# A nanobody against a DUF5666 domain-containing protein

The surface covered by this nanobody combined exposed β-strands with a nearby helix and the target's C-terminal tail. It offered hydrophobic patches, several acidic side chains and an arginine. The target was a DUF5666 domain-containing protein from Chloroflexota, possibly just one domain of it.

Target sequence: MALILFQFAVLSCAKAMTDSDLGIDRGLVSEVSALSLTTVNWFEIEAEAGTVIRFRAEGSLGEFTPSHLRQHMITGEPVLVSFVIRKGEKIAIEVEDSSLP

Starting nanobody: QVQLVESGGGLVQAGGSLRLSCAASRSDAKVLLMGWYRQAPGKQRELVADILLNDVPMYADSVKGRFTIARDNAKNTAYLQMNSLKPEDTAVYYCNALVYRGRKQNLWGQGTQVTVSS

Predicted starting complex, target first:
Amino acid sequence: MALILFQFAVLSCAKAMTDSDLGIDRGLVSEVSALSLTTVNWFEIEAEAGTVIRFRAEGSLGEFTPSHLRQHMITGEPVLVSFVIRKGEKIAIEVEDSSLP
Amino acid sequence: QVQLVESGGGLVQAGGSLRLSCAASRSDAKVLLMGWYRQAPGKQRELVADILLNDVPMYADSVKGRFTIARDNAKNTAYLQMNSLKPEDTAVYYCNALVYRGRKQNLWGQGTQVTVSS
Repeated sequence: MALILFQFAVLSCAKAMTDSDLGIDRGLVSEVSALSLTTVNWFEIEAEAGTVIRFRAEGSLGEFTPSHLRQHMITGEPVLVSFVIRKGEKIAIEVEDSSLP
Repeated sequence: QVQLVESGGGLVQAGGSLRLSCAASRSDAKVLLMGWYRQAPGKQRELVADILLNDVPMYADSVKGRFTIARDNAKNTAYLQMNSLKPEDTAVYYCNALVYRGRKQNLWGQGTQVTVSS
């Protein structure tokens, strides 16, 4: 009894995460919108040139809860925001403390 | 396995110049941020300068106007031009980078001694 094996060469085009869409911005938190006590809806930063940049969150930002982001507004300590672009919007995927000059 | 390859440094008289370089070892790595920290004996490590992927730099107040950071994204390399060096700039300078290659990694170089003699 012959087992017929169709070996399709799976062209593993692993969909590379499009690192052309991955970016990073730095600035002072200037506005925070929350969905809940622990979940950020969107927030804005002011970059050093005075440009205001809005990010949406589509999930947890870890320890960067709405209150943590608002604390950065008060202290003036900048953040680094890693993001991807979807449908013309910057989606924050990670927030970190930035070193102060 | 992305590594940072540092070069530059050395001994120079006050008022002189040096240039540091730091290259990420993989061409397919995306370098989100690159820069230098320094640590002098008996002092805490401090940020000197860094530069984001979009070419926006940041400088410590103590080096503004004297140091210039730039990056060449084709080579995944950053350069720190250090002019008008002072004895106070004497320290070990560490390259630091946030790098994406499958995952985000925070990388440190081994450090480069800069000594400024009076």

All structures and outcomes were obtained by computation, not by experiment. Numbering runs sequentially along each chain and follows no antibody scheme.

At the start, the binder's CDR1 lay against target D19, L22, I24 and L80. CDR2 covered target I24 to R26, where binder D50 formed a salt bridge with the arginine. CDR3 reached target M17, L22, S82, E94 and E96, and the framework met the tail. Each design was compared with its parent, the best sequence up to that point.

## Design 1: V56N

Following V56N, the complex was predicted to be less stable. In CDR2, valine had only grazed target R26, and asparagine grazed R26 and E48 without hydrogen bonding to either. Binder L47 and M58 also lost contacts with the target's tail. The polar amide apparently gained nothing to offset this, and the parent was kept.

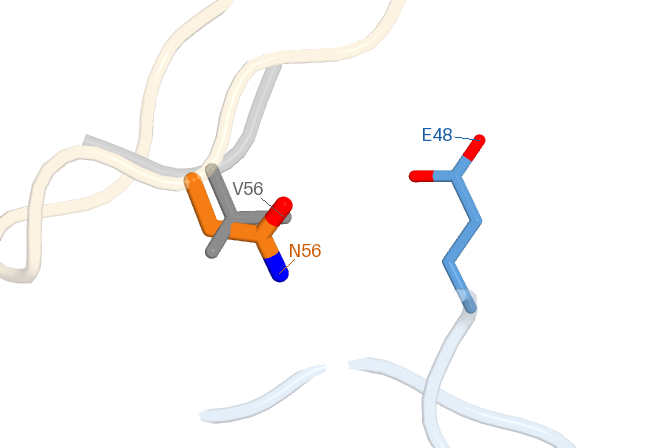
V56N near target E48, with the old side chain gray, the new one orange and target residues blue. Dashes in these pictures mark polar contacts in a single prediction; the description keeps to bonds found in a majority of the models.

## Design 2: K30L/L32I/Y100F

The computed verdict on K30L/L32I/Y100F was a large loss. In the parent, all three positions touched target L22, and binder K30 hydrogen bonded to the backbone of target D19 and L22. The variant could not be placed reliably on the target, so no single mutation could be blamed. The parent stayed.

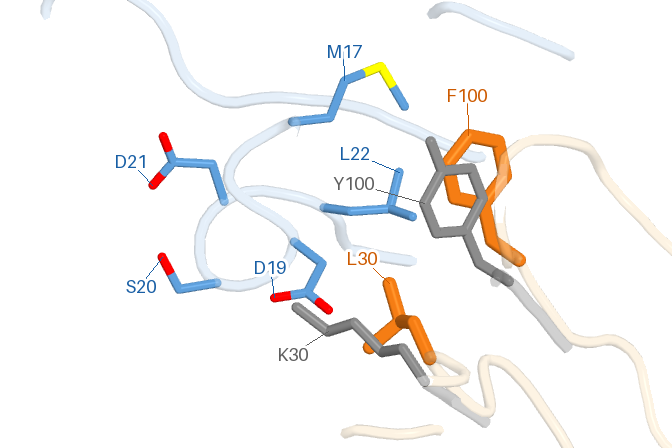
K30L and Y100F, laid onto the parent's pose, near target M17, D19 and L22.

## Design 3: K30Q/Y100M

The predicted affinity of K30Q/Y100M came out far behind the parent's. In CDR1, glutamine still lay against target D19 and L22 but lacked lysine's backbone hydrogen bonds. In CDR3, methionine kept target L22 but lost M17, perhaps because a flexible chain covered less than a ring. Three contacts with the target's tail also vanished, and the design was dropped.

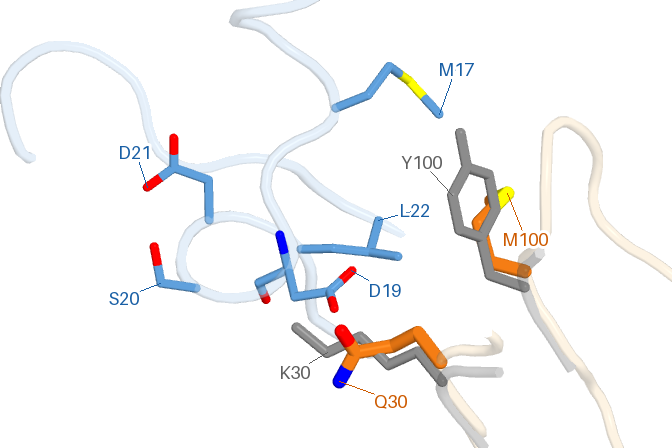
K30Q and Y100M beside target M17, D19 and L22.

## Design 4: L98K/K104L

Versus the parent, L98K/K104L was predicted to bind better. The pair moved a charge within CDR3. Binder L98 had hardly reached target I24 and E96, whereas K98 took over the salt bridges to target E94 and E96 previously made by K104. The new L104 gave up a hydrogen bond to target S82 but packed against I93 and E94. The exchange probably helped by preserving charge pairing while adding hydrophobic contact. This became the parent.

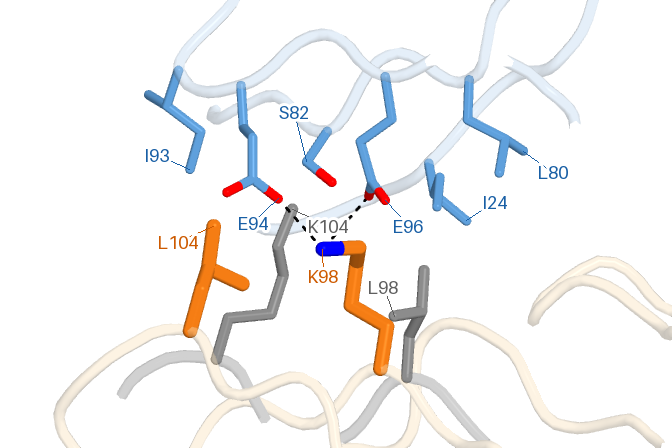
L98K and K104L with target S82, I93, E94 and E96.

## Design 5: L32F/K98Y

Following L32F/K98Y, the modelled complex was far less stable. Binder L32 had rested on target L22, G23 and I24, and K98 had paired with the two glutamates. No trustworthy pose emerged. Crowding in CDR1 and loss of the positive charge were both plausible causes, and the parent was retained.

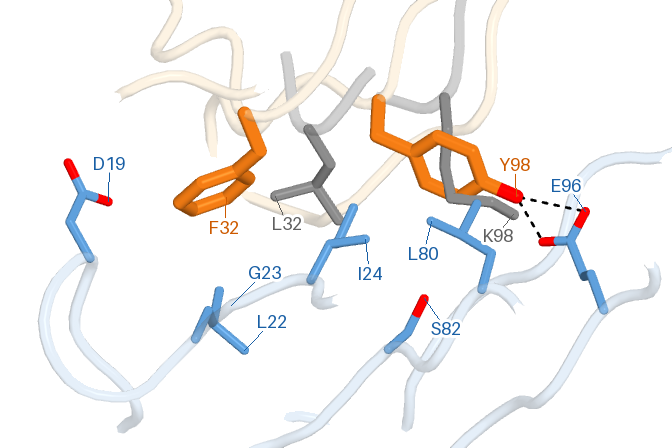
L32F and K98Y with target L22, G23, I24 and E96.

## Design 6: L32F/Y100L

For L32F/Y100L, the predicted verdict was a large loss. Binder L32 and Y100 had both covered target L22, with Y100 also touching D19. Moving the ring from CDR3 to CDR1 left no dependable pose, suggesting that hydrophobicity alone did not suffice here. Neither mutation was kept.

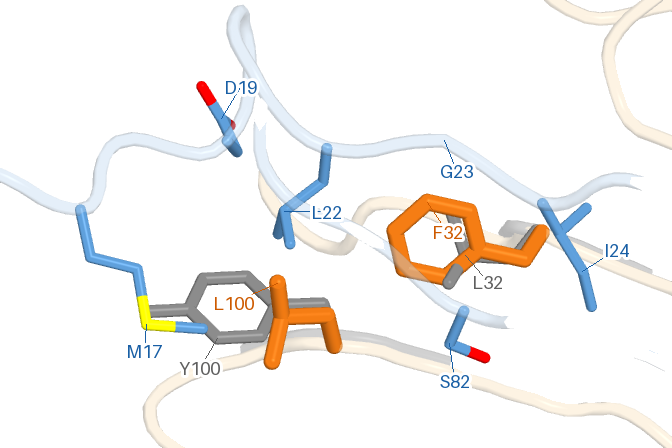
L32F and Y100L, superimposed on the parent's pose, near target D19, L22 and I24.

## Design 7: P57T

The computed affinity of P57T came out ahead of the parent's. Proline had made no consistent contact, and threonine only brushed target R26. Nearby, however, binder L52 gained packing against target L80, and binder N54 gained a hydrogen bond to target D25. Removing proline's backbone constraint may have let CDR2 settle more closely. P57T was carried forward.

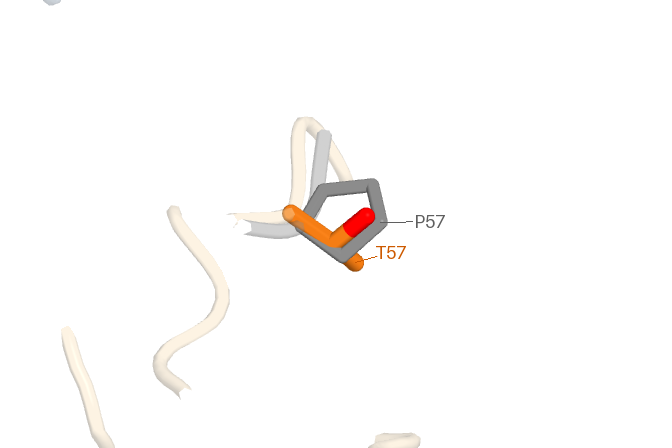
P57T, with no target residue near enough to be drawn.

## Design 8: N54Q/M58Q/N106K

Versus the parent, N54Q/M58Q/N106K was expected to bind about equally well. The longer Q54 lost asparagine's hydrogen bond to target D25. Binder Q58 kept methionine's packing on target R26 and added hydrogen bonds to target S98. In CDR3, K106 turned a glancing contact with target E96 into a salt bridge. Gains and losses may have cancelled, and the parent stood.

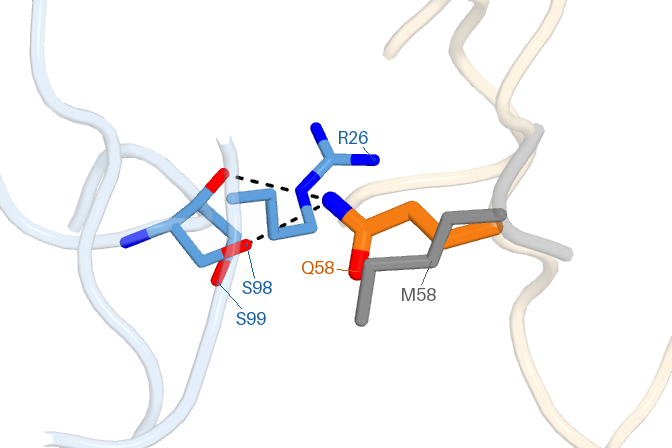
M58Q beside target R26, S98 and S99.

## Design 9: L32Y/G102A

Following L32Y/G102A, the complex was predicted to be much less stable. Tyrosine kept leucine's contacts with target L22 to I24 and added a hydrogen bond to the D19 backbone, but binder K30 lost its hold on target L22. Neither residue at binder position 102 made steady contact. The larger ring may have displaced CDR1, though alanine could also have altered CDR3. The design was discarded.

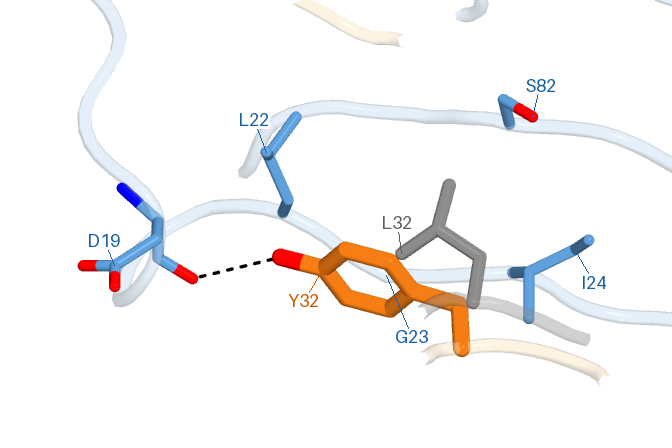
L32Y against target D19, L22, G23 and I24.

## Design 10: Y100I

The modelled verdict on Y100I was a large loss. Isoleucine touched target L22, as tyrosine had, but binder Y37 lost its contacts with target L100, and binder L52 lost target L80. A β-branched side chain seemed a poor substitute for a flat ring, although the local contacts did not explain the size of the effect. Tyrosine was retained.

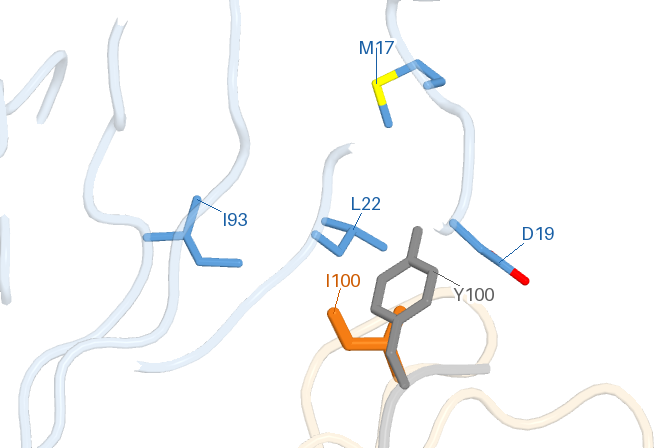
Y100I near target M17, D19 and L22.

## Design 11: L53S/V56N/N106K

The predicted affinity of L53S/V56N/N106K came out ahead of the parent's. Binder position 53 remained marginal, with serine just reaching target I24. Unlike valine, N56 hydrogen bonded to target R26 and E48. Binder K106 replaced asparagine's faint contacts with a salt bridge to target E96 and a hydrogen bond to the P101 backbone.

Alone, V56N had fared worse and made neither bond, so its value probably depended on its neighbors, now S53 and T57. No mutation could take sole credit, and all three entered the new parent.

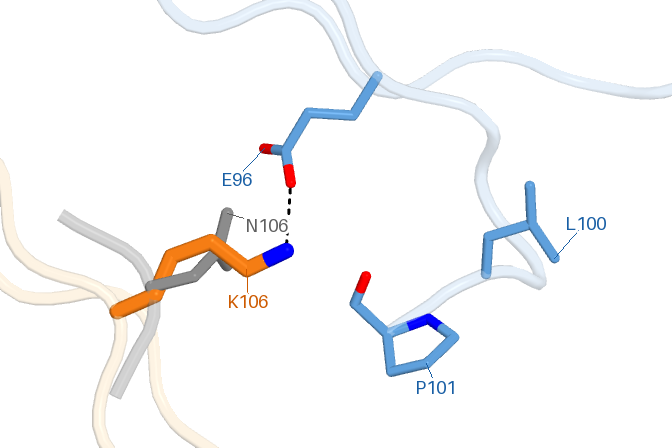
N106K with target E96, L100 and P101.

## Design 12: S53H/Y100W

Versus the parent, S53H/Y100W was predicted to bind about as well. Histidine reached further than serine, touching target G23 and hydrogen bonding to the I24 backbone, but binder N54 lost its bonds to target I24 and D25. Tryptophan covered target M17 and L22 without tyrosine's hydrogen bond to the M17 backbone. Contacts appeared merely to have been traded, and the parent stayed.

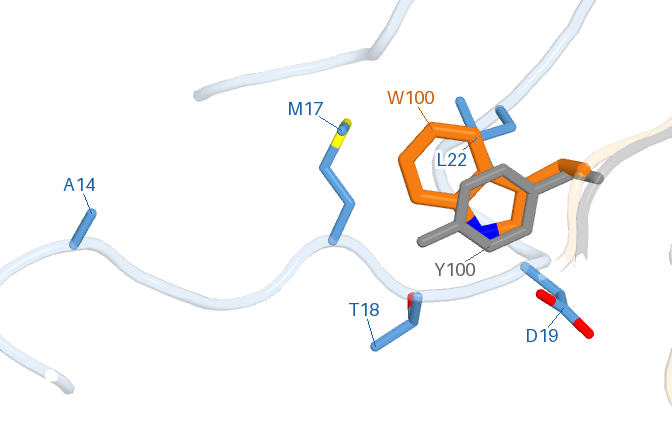
Y100W near target A14, M17 and L22.

## Design 13: L52R/Y100L

Following L52R/Y100L, the computed complex was far less stable. Binder L52 had spanned target I24, D25, R26 and L80. Arginine kept only the I24 packing and brought a positive charge close to R26, probably causing repulsion. Leucine at binder position 100 kept target L22 but lost M17. Either mutation could have contributed, and both were dropped.

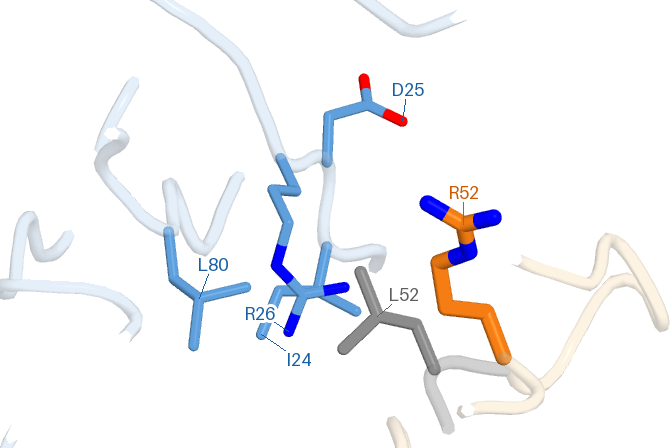
L52R among target I24, D25, R26 and L80.

## Design 14: T57S/Y100F

The computed verdict on T57S/Y100F was neutral. Serine skimmed target R26 just as threonine had. Phenylalanine lost the hydrogen bond to the target M17 backbone but still covered M17 and L22. The hydroxyl therefore seemed dispensable, which hinted that the loss in design 2 arose in CDR1. The parent was unchanged.

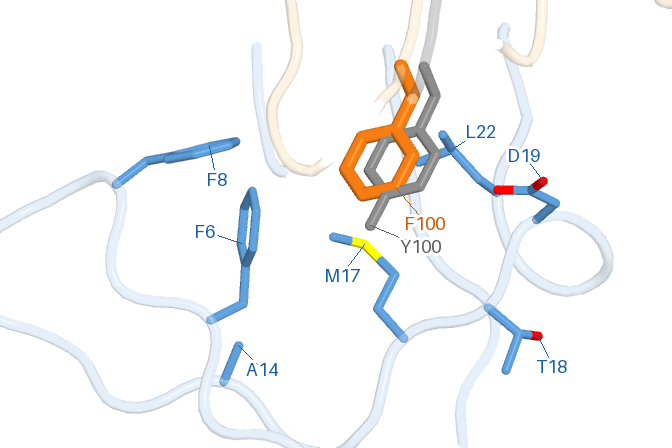
Y100F near target A14, M17 and L22.

## Design 15: N54K

The predicted affinity of N54K came out behind the parent's. Asparagine had hydrogen bonded to target D25 and the I24 backbone. Lysine found no lasting contact despite the nearby acid, and binder N56 lost its bond to target R26. Like glutamine earlier, it may have been too long for this spot. N54 was kept.

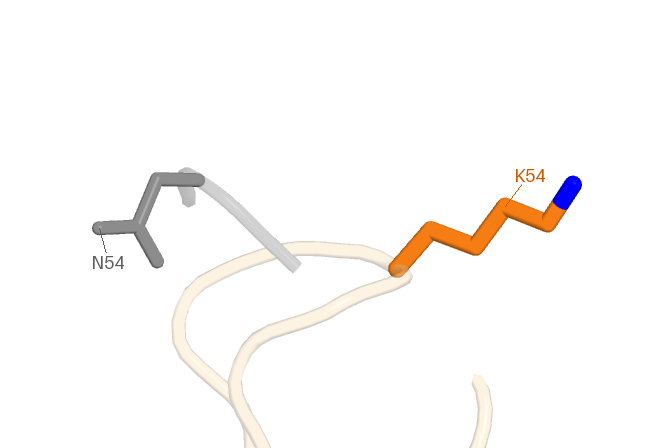
N54K, with the parent laid onto the new pose and no target residue close enough to draw.

## Design 16: K30V/M58Q

Versus the parent, K30V/M58Q was modelled to bind about equally well. Valine exchanged lysine's hydrogen bond to the target L22 backbone for packing against D19. Glutamine preserved methionine's contact with target R26 and bonded to the target S98 backbone, while three contacts with target P101 disappeared. Lysine thus seemed inessential at binder position 30, but the parent remained.

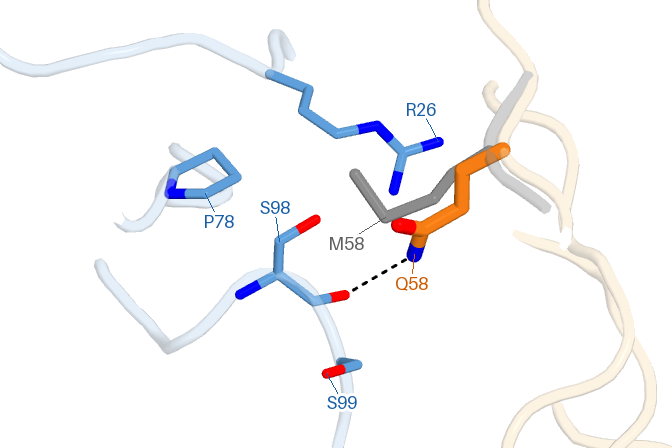
M58Q with target R26, S98 and S99.

## Design 17: Y100H

Following Y100H, the complex was predicted to be about equally stable. Histidine stayed on target L22 but lost tyrosine's packing and hydrogen bond with M17. Since isoleucine had fared far worse in an earlier parent, a flat ring probably mattered more than reaching M17. The mutation was not adopted.

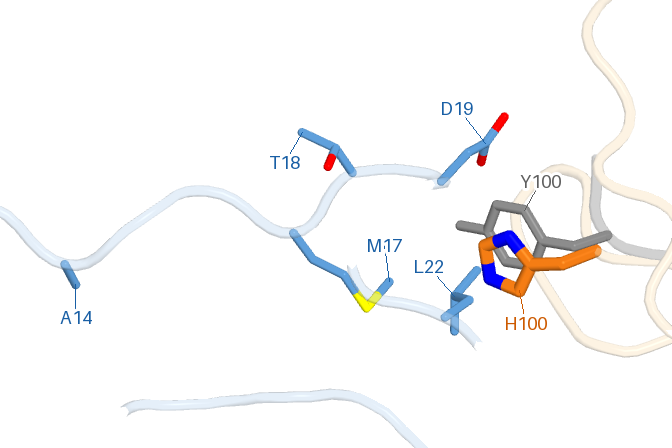
Y100H near target M17, D19 and L22.

## The best design

The best design came from design 11 and carried L53S/V56N/P57T/L98K/K104L/N106K. It was predicted to bind far better than the starting nanobody, with a confidently modelled interface.

Final nanobody: QVQLVESGGGLVQAGGSLRLSCAASRSDAKVLLMGWYRQAPGKQRELVADILSNDNTMYADSVKGRFTIARDNAKNTAYLQMNSLKPEDTAVYYCNAKVYRGRLQKLWGQGTQVTVSS

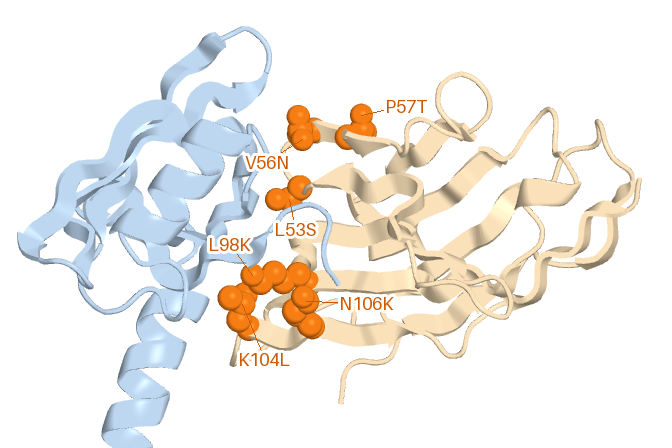
The whole final complex, with the target pale blue, the binder pale orange and side chains that differ from the start as orange spheres.

## What this target wanted from a binder

Around target L22 and I24, the predictions favored leucine at binder position 32 and an aromatic ring at 100. Tyrosine, phenylalanine, tryptophan and histidine all appeared in designs of similar predicted affinity, whereas every design with isoleucine, leucine or methionine at 100 fell far behind. So did every design that replaced L32, although it was never changed alone.

At target E94 and E96, the favored arrangement was lysine at binder positions 98 and 106, with L104 against target I93. Framework residues Y37 and W108 held the target's tail.

Around target R26, the favored CDR2 kept the acidic D50, the hydrophobic L52 and the short amide of N54. Asparagine suited position 56 only in the later context, and threonine or serine was preferred to proline at 57. Binder positions 30, 53 and 58 tolerated some variation.

The predictions argued against bulky rings at 32, non-aromatic residues at 100, lysine at 54 and a positive charge facing target R26.